Scientist: The target is DnaJ homolog subfamily C member 17: LITTAKEILQMDLYGLLGIGSSATTKEIKKAYRQKALTCHPDKNPDNPKAAELFHQLSQALEVLTDAAAKAAYDKICAAKKQAEERNKKLDDKRKKIKLGE

The starting antibody Fv, numbered sequentially along each chain, is: VH: QVQLQQSGPGLVKPSQTLSLTCGISGDSLSSGDSRWNWLRQSPSRGLEWLGRTAYRLRWINDYAVSMKSRITINPDTSRNQFSLQLNSVTPEDTAVYYCARVREGFKKEKLPLFAVWGRGTLVTVSS VL: QSVLTQPPSASGTPGQRVTISCSGSSSNIEDGLVNWYQQVPGKPPKLLIYYNNRRPSGVSDRFSGSKSGTSASLAISGLQSEDEADYYCEAYRVDDSEYVFGGGTKLTVL

A model of the two together, with the target as the first chain:
Amino acid sequence: LITTAKEILQMDLYGLLGIGSSATTKEIKKAYRQKALTCHPDKNPDNPKAAELFHQLSQALEVLTDAAAKAAYDKICAAKKQAEERNKKLDDKRKKIKLGE
Amino acid sequence: QVQLQQSGPGLVKPSQTLSLTCGISGDSLSSGDSRWNWLRQSPSRGLEWLGRTAYRLRWINDYAVSMKSRITINPDTSRNQFSLQLNSVTPEDTAVYYCARVREGFKKEKLPLFAVWGRGTLVTVSS
Amino acid sequence: QSVLTQPPSASGTPGQRVTISCSGSSSNIEDGLVNWYQQVPGKPPKLLIYYNNRRPSGVSDRFSGSKSGTSASLAISGLQSEDEADYYCEAYRVDDSEYVFGGGTKLTVL
Repeated sequence: LITTAKEILQMDLYGLLGIGSSATTKEIKKAYRQKALTCHPDKNPDNPKAAELFHQLSQALEVLTDAAAKAAYDKICAAKKQAEERNKKLDDKRKKIKLGE
Repeated sequence: QVQLQQSGPGLVKPSQTLSLTCGISGDSLSSGDSRWNWLRQSPSRGLEWLGRTAYRLRWINDYAVSMKSRITINPDTSRNQFSLQLNSVTPEDTAVYYCARVREGFKKEKLPLFAVWGRGTLVTVSS
Repeated sequence: QSVLTQPPSASGTPGQRVTISCSGSSSNIEDGLVNWYQQVPGKPPKLLIYYNNRRPSGVSDRFSGSKSGTSASLAISGLQSEDEADYYCEAYRVDDSEYVFGGGTKLTVL
């Protein structure tokens, strides 16, 4: 079905572009242009790591500059962050309660 | 091997809606990095990109600035096809219309995957 | 008027080298990737060069692409009669999320 969605959700799209989650569409596009220069195929011929990064930057641009896709990404990322924080609080409580468990 | 098969009427009256369909064989509409495009070509304006649809978490549509007010591209995964609707046509919309699959290389993949075109459909807008 | 500027025509004799230019801007050619297409009359365009200078499988090494600043160039060496066709450059304009084409160059082999 849709295997690309799973790959996108495993990436930090904002981190790839070096921007915050509050970035405007204009800031997202500017960041893309700047980051794409570092892995541009002209400067990195036959370099699979650079080609992979260039593709990932393209995916970040597509998702983050489409309002509905960005909202979906942000919602899923927020849910993951809340779940991680809940699990951390539970682990911290377990450490404080007992050592014999 | 990937093939694109276009269908739709070749004659449309002014002010009506132009509708075309592009069927895909040898690939899935929702596969990988594929982007599904519509373009057109006329003697006066040459080759023009009209828009595309692609699946990235959601179906994402991008349209040429000049076309945004009149164009819709719809994916249909159950039929493995995507369509073009262009509203309120005038004789200046007369052109050969193409669908095309375009991919950006994720790895050093073979380039036939970047440029698969349909055969083209001449659409004439005339009374 | 196209966003990318190409000469409307070019010509050469068999065996010669011909170049076709494509002028754009920082937001399309300089910052992005340029593709080139060959179109023989009555057929859809065929990808000739991608990512500025890469050649697809099955495309002769007589075709090469290059880019400098806001300009790109297609070179055809060892010109042959079957190279007579229309040639289009193409780039992606990030600001508007759209692909833009040059106006095309009609190559005549004399």

Colleague: All structures and outcomes here are computer predictions, not measurements.

Scientist: What does heavy-chain Gly32Thr + Ala115Val with light-chain Asn53Ser do?

Colleague: Heavy-chain Gly32, in CDR-H1, hydrogen-bonds through its backbone to target Thr4, and Ala115 has no steady contact. Light-chain Asn53 grazes target Asp42. The mutant ranks about level, so the starting design remains the reference. Heavy-chain Thr32 bonds to target Thr3, Thr4 and Gln59, and light-chain Ser53 to Asp42. Heavy-chain Asp33 and Tyr55 lose contacts, however, perhaps cancelling the gains.

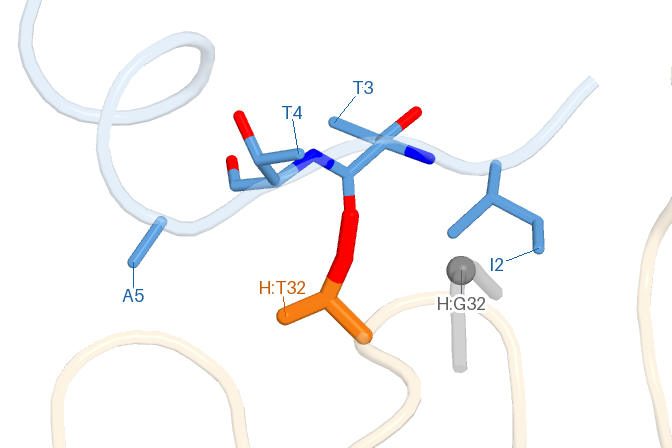
Heavy-chain Gly32Thr beside target Ile2, Thr3, Thr4 and Ala5, with the old residue gray, the new orange and the target blue. Throughout, dashed lines are the polar contacts of just the one model drawn; some don't hold up in repeat predictions, and the text doesn't count them.

Scientist: And heavy-chain Arg58Pro, in CDR-H2?

Colleague: Arg58 lies against the target's helical Ala68 and Ala69. The replacement is predicted to be damaging, and the model cannot place the antibody reliably. Proline lacks arginine's reach and restricts the backbone, which may distort the loop.

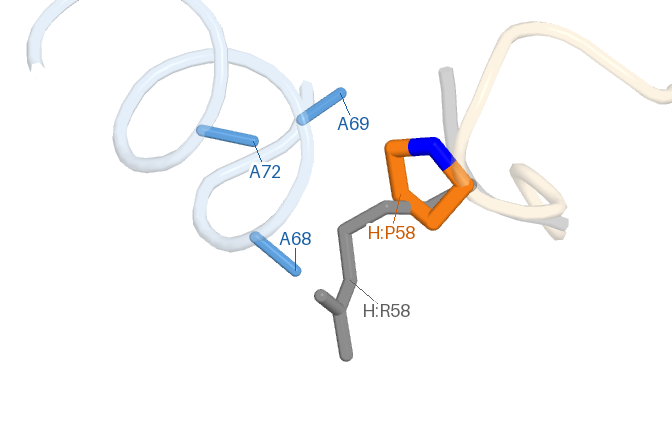
Heavy-chain Arg58Pro near target Ala68, Ala69 and Ala72.

Scientist: What about heavy-chain Arg58Thr + Ile60Arg with light-chain Val94Ile?

Colleague: Next to heavy-chain Arg58, Ile60 covers target Asp66 and Ala69. Light-chain Val94, in CDR-L3, meets target Lys29 and Tyr32. This mutant ranks far lower, without a dependable binding geometry. Changing both heavy-chain residues around target Ala69 may be the trouble, though no replacement is isolated.

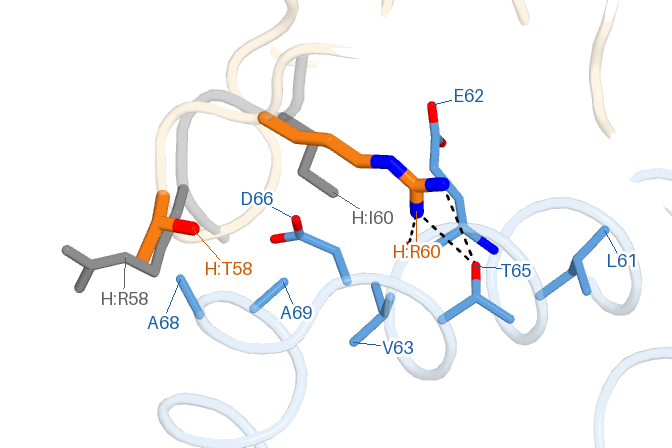
Heavy-chain Arg58Thr + Ile60Arg near target Glu62, Asp66, Ala68 and Ala69.

Scientist: How does heavy-chain Gly32Thr + Leu57Ile with light-chain Val94Ile fare?

Colleague: Heavy-chain Gly32 and light-chain Val94 have the contacts already described, while heavy-chain Leu57 sits among the target's hydrophobic Ala5, Ile8, Leu9 and Tyr73. The modelled interface improves, and this becomes the reference. Heavy-chain Ile57 gives up target Ala5 but adds Val63, Ala69 and Ala72, while Thr32 rests on target Thr4 and Ile8. Light-chain Ile94 extends to target Arg33. Fuller nonpolar packing plausibly helps, but the credit belongs to the set.

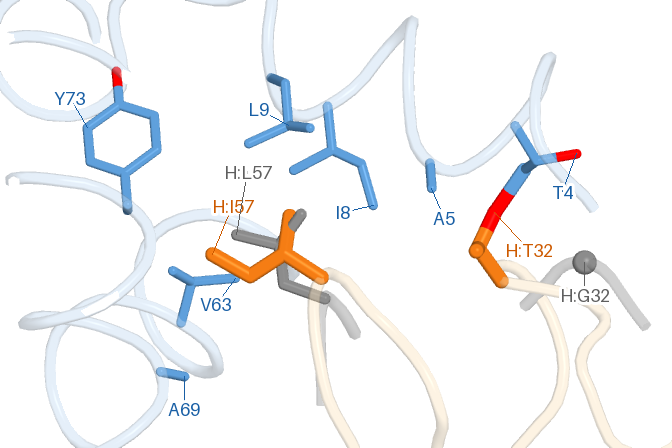
Heavy-chain Leu57Ile + Gly32Thr among target Thr4, Ile8, Leu9, Val63 and Tyr73.

Scientist: Next is heavy-chain Arg35Glu + Arg58Ser + Phe106Leu.

Colleague: Arg35 forms a salt bridge with target Glu62, Arg58 covers target Ala68 and Ala69, and Phe106, in CDR-H3, touches target Ala51. The mutant is much less likely to bind, by the model, and its placement is uncertain. Putting an acid opposite target Glu62 could turn attraction into repulsion, and the smaller side chains may shed packing too.

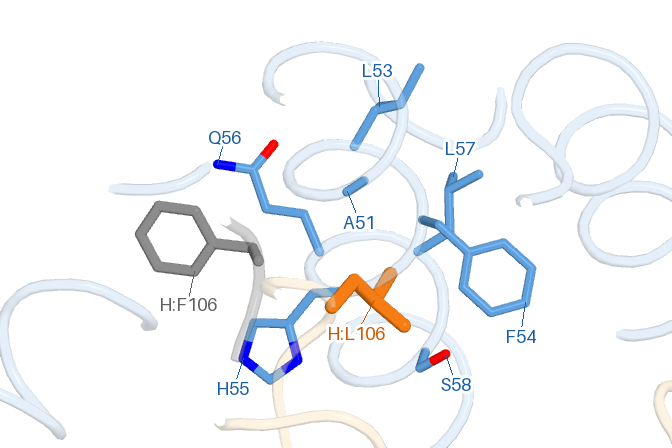
Heavy-chain Phe106Leu, overlaid on the reference pose, near target Ala51, Phe54 and His55.

Scientist: What happens with heavy-chain Ile60Glu alone?

Colleague: Ile60 now contacts target Val63, Asp66 and Ala69. The modelled interface deteriorates sharply, leaving no trustworthy arrangement. Glutamate probably sacrifices hydrophobic contact while bringing negative charge close to target Asp66 and Glu62.

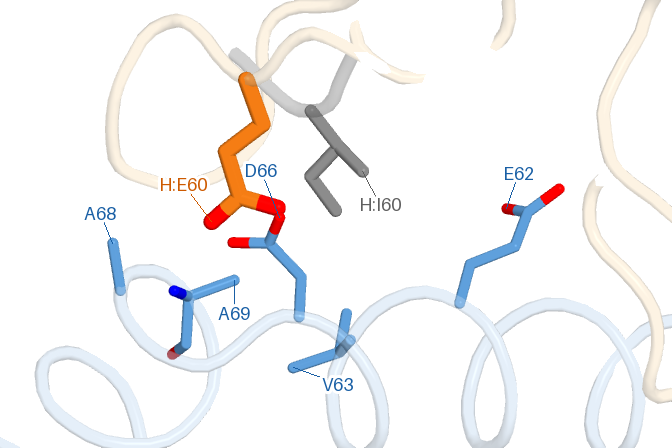
Heavy-chain Ile60Glu, overlaid on the reference pose, near target Glu62, Val63, Asp66 and Ala69.

Scientist: And heavy-chain Ala54Leu?

Colleague: Ala54 is in CDR-H2, with no consistent target contact. The replacement is predicted to be advantageous and joins the reference. Leucine reaches target Glu62, presumably lying along the nonpolar stem of that side chain. Even a charged residue offers carbon surface to pack against. Heavy-chain Ile57 and Ile60 give up some contacts, evidently at an affordable cost.

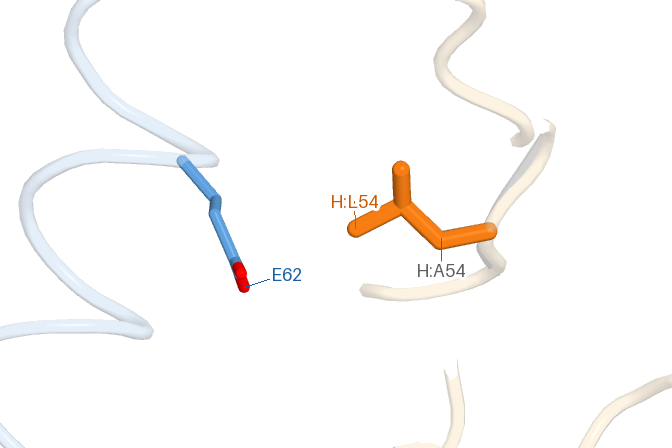
Heavy-chain Ala54Leu beside target Glu62.

Scientist: What of heavy-chain Ser31Asn + Arg103Phe with light-chain Leu33Phe?

Colleague: Neither heavy-chain residue holds the target steadily. Light-chain Leu33, in CDR-L1, nestles against target His40, Pro41 and Phe54. The mutant ranks higher, and all its replacements are carried forward. Light-chain Phe33 keeps the same partners, whose rings may suit an aromatic neighbour. Heavy-chain Asn31 only brushes target Ile2 and Phe103 makes no lasting contact, but Asp33 and Glu104 gain hydrogen bonds to target His55. Indirect effects could therefore matter too.

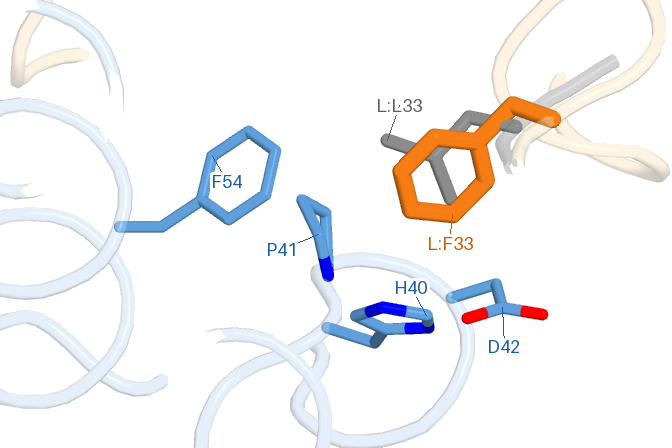
Light-chain Leu33Phe beside target His40, Pro41, Asp42 and Phe54.

Scientist: Then heavy-chain Thr32Asp with light-chain Phe33Pro + Asp95Leu?

Colleague: Heavy-chain Thr32 touches target Thr4 and Ile8 and bonds to Thr3 and Gln59. Light-chain Phe33 occupies that ring cluster, and Asp95 pairs with target Arg33 and bonds to Lys29. The combination is predicted to be very damaging, with no reliable docking. It removes an aromatic ring and a salt bridge and puts charge near target Ile8, any of which might contribute.

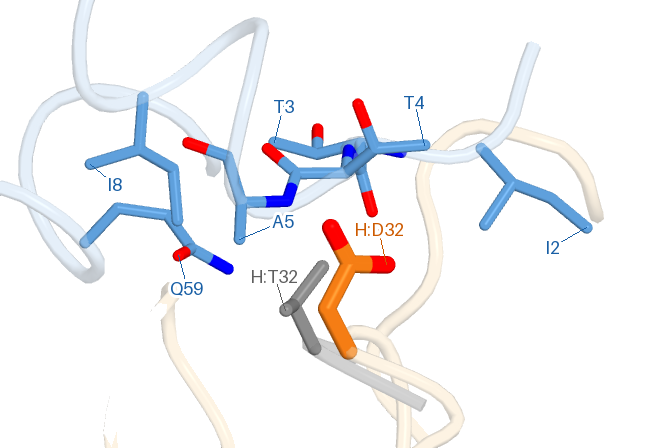
Heavy-chain Thr32Asp, overlaid on the reference pose, near target Thr3, Thr4, Ile8 and Gln59.

Scientist: How about heavy-chain Arg35Thr + Tyr55His with light-chain Asp31Phe?

Colleague: Heavy-chain Arg35 pairs with target Glu62, and Tyr55 leans on target Ala5. Light-chain Asp31 forms a salt bridge with target Arg33. The mutant ranks far below the reference, and the model settles on no convincing complex. Neither threonine nor phenylalanine can sustain a charge pair, so the cause may be lost electrostatic attraction on both chains.

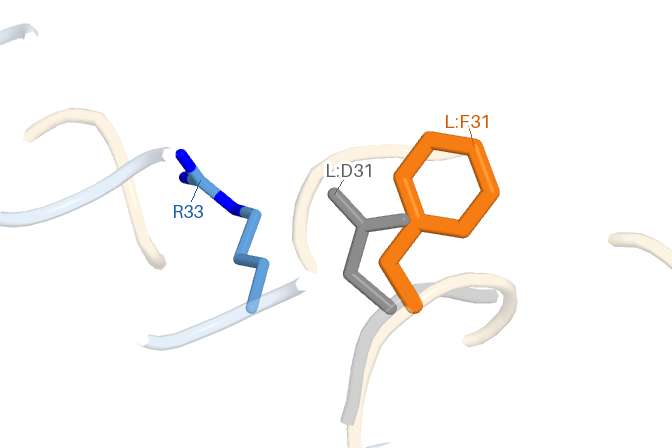
Light-chain Asp31Phe, overlaid on the reference pose, near target Arg33.

Scientist: What does heavy-chain Ile57Val + Asn61Asp with light-chain Tyr51His give?

Colleague: Heavy-chain Ile57 contacts target Ile8, Leu9, Val63 and Tyr73, while Asn61 skims target Asp66. Light-chain Tyr51 lies against target Pro41 and Phe54. The modelled interface deteriorates greatly. Heavy-chain Val57 picks up target Ala72 but loses Ile8, Asp61 has no steady partner, and Glu104 loses its bond to target Ser58. Light-chain His51 only grazes target Asp42 and Phe54. The smaller side chains probably underfill both hydrophobic patches.

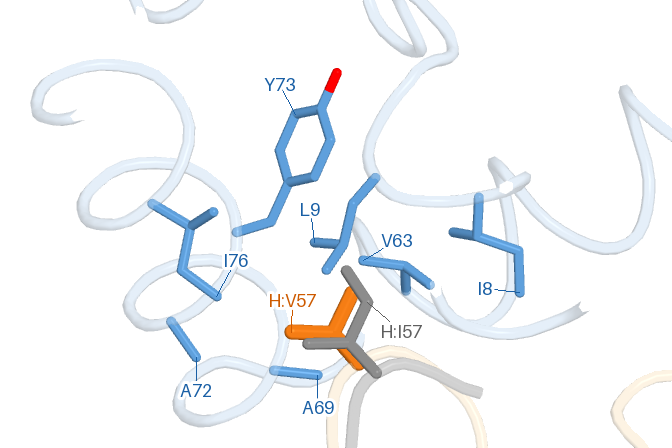
Heavy-chain Ile57Val among target Ile8, Leu9, Val63, Ala72 and Tyr73.

Scientist: What about heavy-chain Ile60Arg by itself?

Colleague: In this reference, Ile60 rests on target Asp66 and Ala69. The mutant is less likely to bind, by the model. Arg60 hydrogen-bonds to target Thr65 and the Glu62 backbone and still touches Asp66, while heavy-chain Arg58 gains a salt bridge to Asp66. Contact with target Ala69 disappears from position 60, though. Since glutamate also ranks lower here, the site seems to prefer a compact nonpolar side chain to either charge.

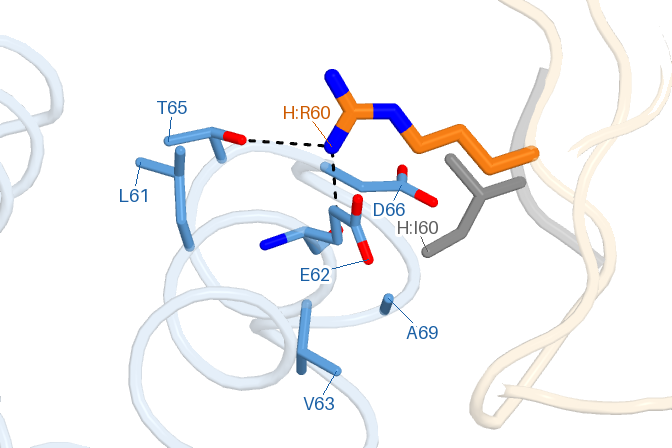
Heavy-chain Ile60Arg near target Glu62, Thr65, Asp66 and Ala69.

Scientist: And heavy-chain Arg56Lys + Phe106Ser + Lys108Pro?

Colleague: Arg56 pairs with target Glu62 and lies along Ile8 and Val63. Phe106 now touches target Glu52 and His55, and Lys108 pairs with target Asp46. The set is predicted to be tolerated, with no clear gain, so the reference stays. Lys56 preserves the salt bridge and packing and adds a bond to target Gln59. Ser106 retains only target His55, and Pro108 has no regular partner. Lysine apparently does arginine's job, and the lost CDR-H3 contacts may be dispensable or compensated.

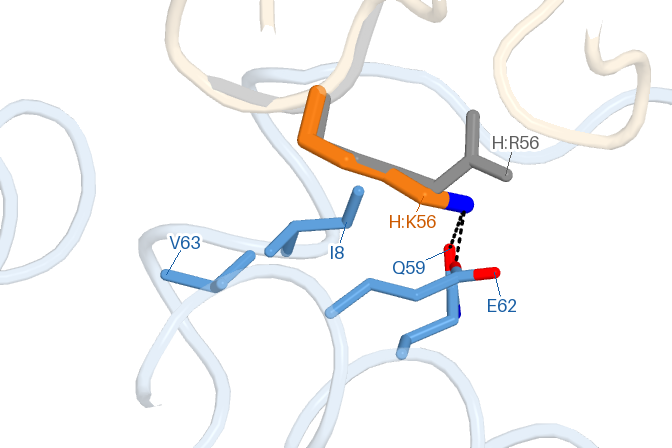
Heavy-chain Arg56Lys beside target Ile8, Gln59, Glu62 and Val63.

Scientist: What does light-chain Asn53Ser do alone?

Colleague: Asn53, in CDR-L2, makes only glancing contact with target Asp42. The ranking is essentially unchanged, and the reference keeps asparagine. Serine's contact is just as marginal, suggesting that either small polar residue suits this edge of the interface.

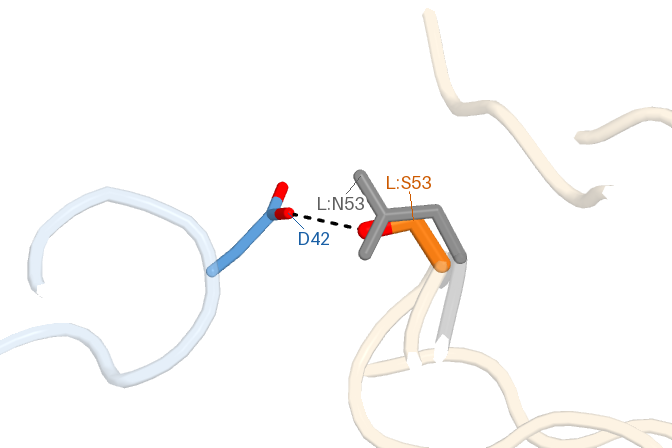
Light-chain Asn53Ser near target Asp42.

Scientist: What about heavy-chain Leu54Pro + Arg56Asn + Ile57Val?

Colleague: Leu54 and Arg56 both engage target Glu62, and Arg56 and Ile57 share target Ile8 and Val63. This mutant is far less likely to bind, by the model, which cannot position it with confidence. Asparagine lacks the charge and length that arginine and lysine share, valine is smaller than isoleucine, and proline may bend CDR-H2. Their separate costs are unknown.

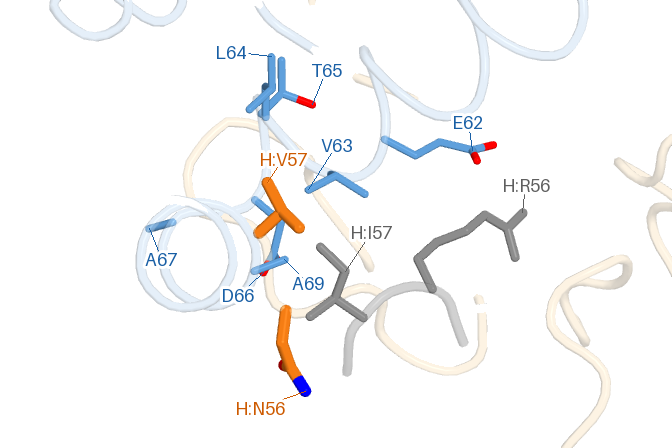
Heavy-chain Arg56Asn + Ile57Val, overlaid on the reference pose, near target Glu62, Val63 and Ala69.

Scientist: How does heavy-chain Thr32Val + Asp33Asn + Ile57Thr compare?

Colleague: Thr32 bonds to the target's Thr3 backbone, Asp33 bonds to target His55, and Ile57 fills the hydrophobic patch. The mutant ranks much lower. Val32 touches target Thr3, Thr4, Ala5 and Ile8 but has no hydroxyl for the Thr3 bond. Asn33 switches to target Gln59. Thr57 bonds to the target's Ala69 backbone yet loses Ile8 and Tyr73. As with valine, position 57 may be underfilled, although the other replacements also cost hydrogen bonds.

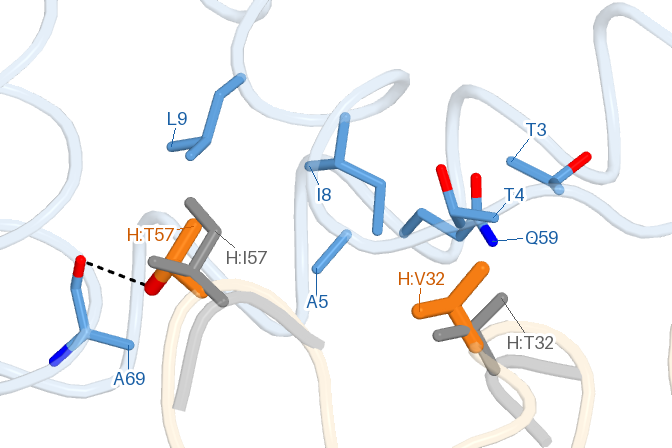
Heavy-chain Thr32Val + Ile57Thr among target Thr3, Thr4, Ile8, Leu9 and Ala69.

Scientist: And heavy-chain Arg35Gly + Ile60Phe with light-chain Ile94Trp?

Colleague: Heavy-chain Arg35 pairs with target Glu62, and Ile60 covers target Asp66 and Ala69. Light-chain Ile94 fits among target Lys29, Tyr32, Arg33 and Leu61. These replacements are predicted to be severely damaging, and no credible pose emerges. Glycine removes the salt bridge, while the bulky rings may crowd sites that accommodate isoleucine.

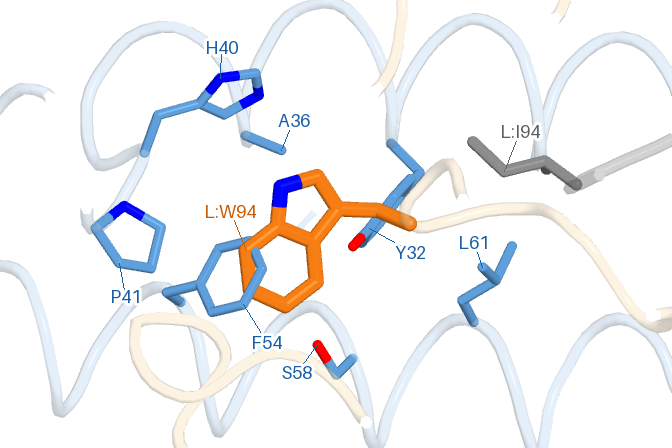
Light-chain Ile94Trp, overlaid on the reference pose, near target Tyr32, His40, Phe54 and Leu61.

Scientist: Which design comes out best overall?

Colleague: The one with heavy-chain Ser31Asn + Gly32Thr + Ala54Leu + Leu57Ile + Arg103Phe and light-chain Leu33Phe + Val94Ile. It ranks far higher than the start, with moderate confidence in its predicted interface.

Its sequence is: VH: QVQLQQSGPGLVKPSQTLSLTCGISGDSLSNTDSRWNWLRQSPSRGLEWLGRTLYRIRWINDYAVSMKSRITINPDTSRNQFSLQLNSVTPEDTAVYYCARVFEGFKKEKLPLFAVWGRGTLVTVSS VL: QSVLTQPPSASGTPGQRVTISCSGSSSNIEDGFVNWYQQVPGKPPKLLIYYNNRRPSGVSDRFSGSKSGTSASLAISGLQSEDEADYYCEAYRIDDSEYVFGGGTKLTVL

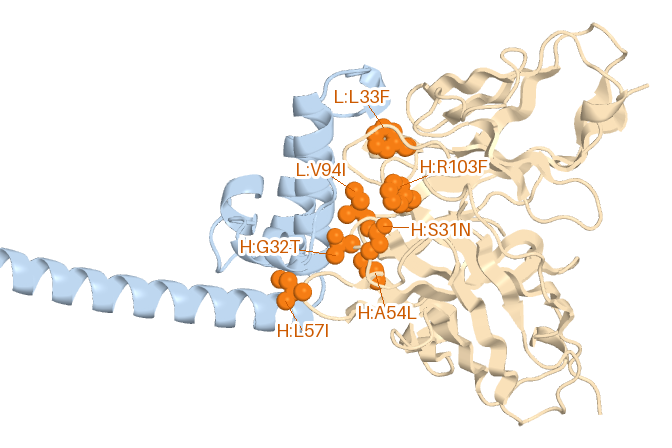
The final complex, with the target pale blue, the binder pale orange and side chains that differ from the start as orange spheres.

Scientist: So what does this target want from a binder?

Colleague: The predictions favor well-fitted hydrophobic side chains flanked by complementary charges. On the heavy chain, that means Ile57 against target Ile8, Leu9, Val63 and Tyr73, with Thr32 bonding nearby, Ile60 over target Ala69, and Arg58 alongside. Target Glu62 is best met by heavy-chain Leu54, Arg35 and a long positive residue at 56. On the light chain, they favor aromatic Phe33 and Tyr51 against target Pro41 and Phe54, Ile94 beside target Tyr32, and acidic Asp31 and Asp95 facing target Arg33. Light-chain 53 and heavy-chain 106 and 108 look more forgiving.

The clearest things to avoid on the heavy chain are proline at 58 and charge at 60. Shrinking heavy-chain 57 or removing Arg35 also looks costly, though that evidence comes only from combined replacements. Extra hydrogen bonds are not predicted to make up reliably for lost hydrophobic fit.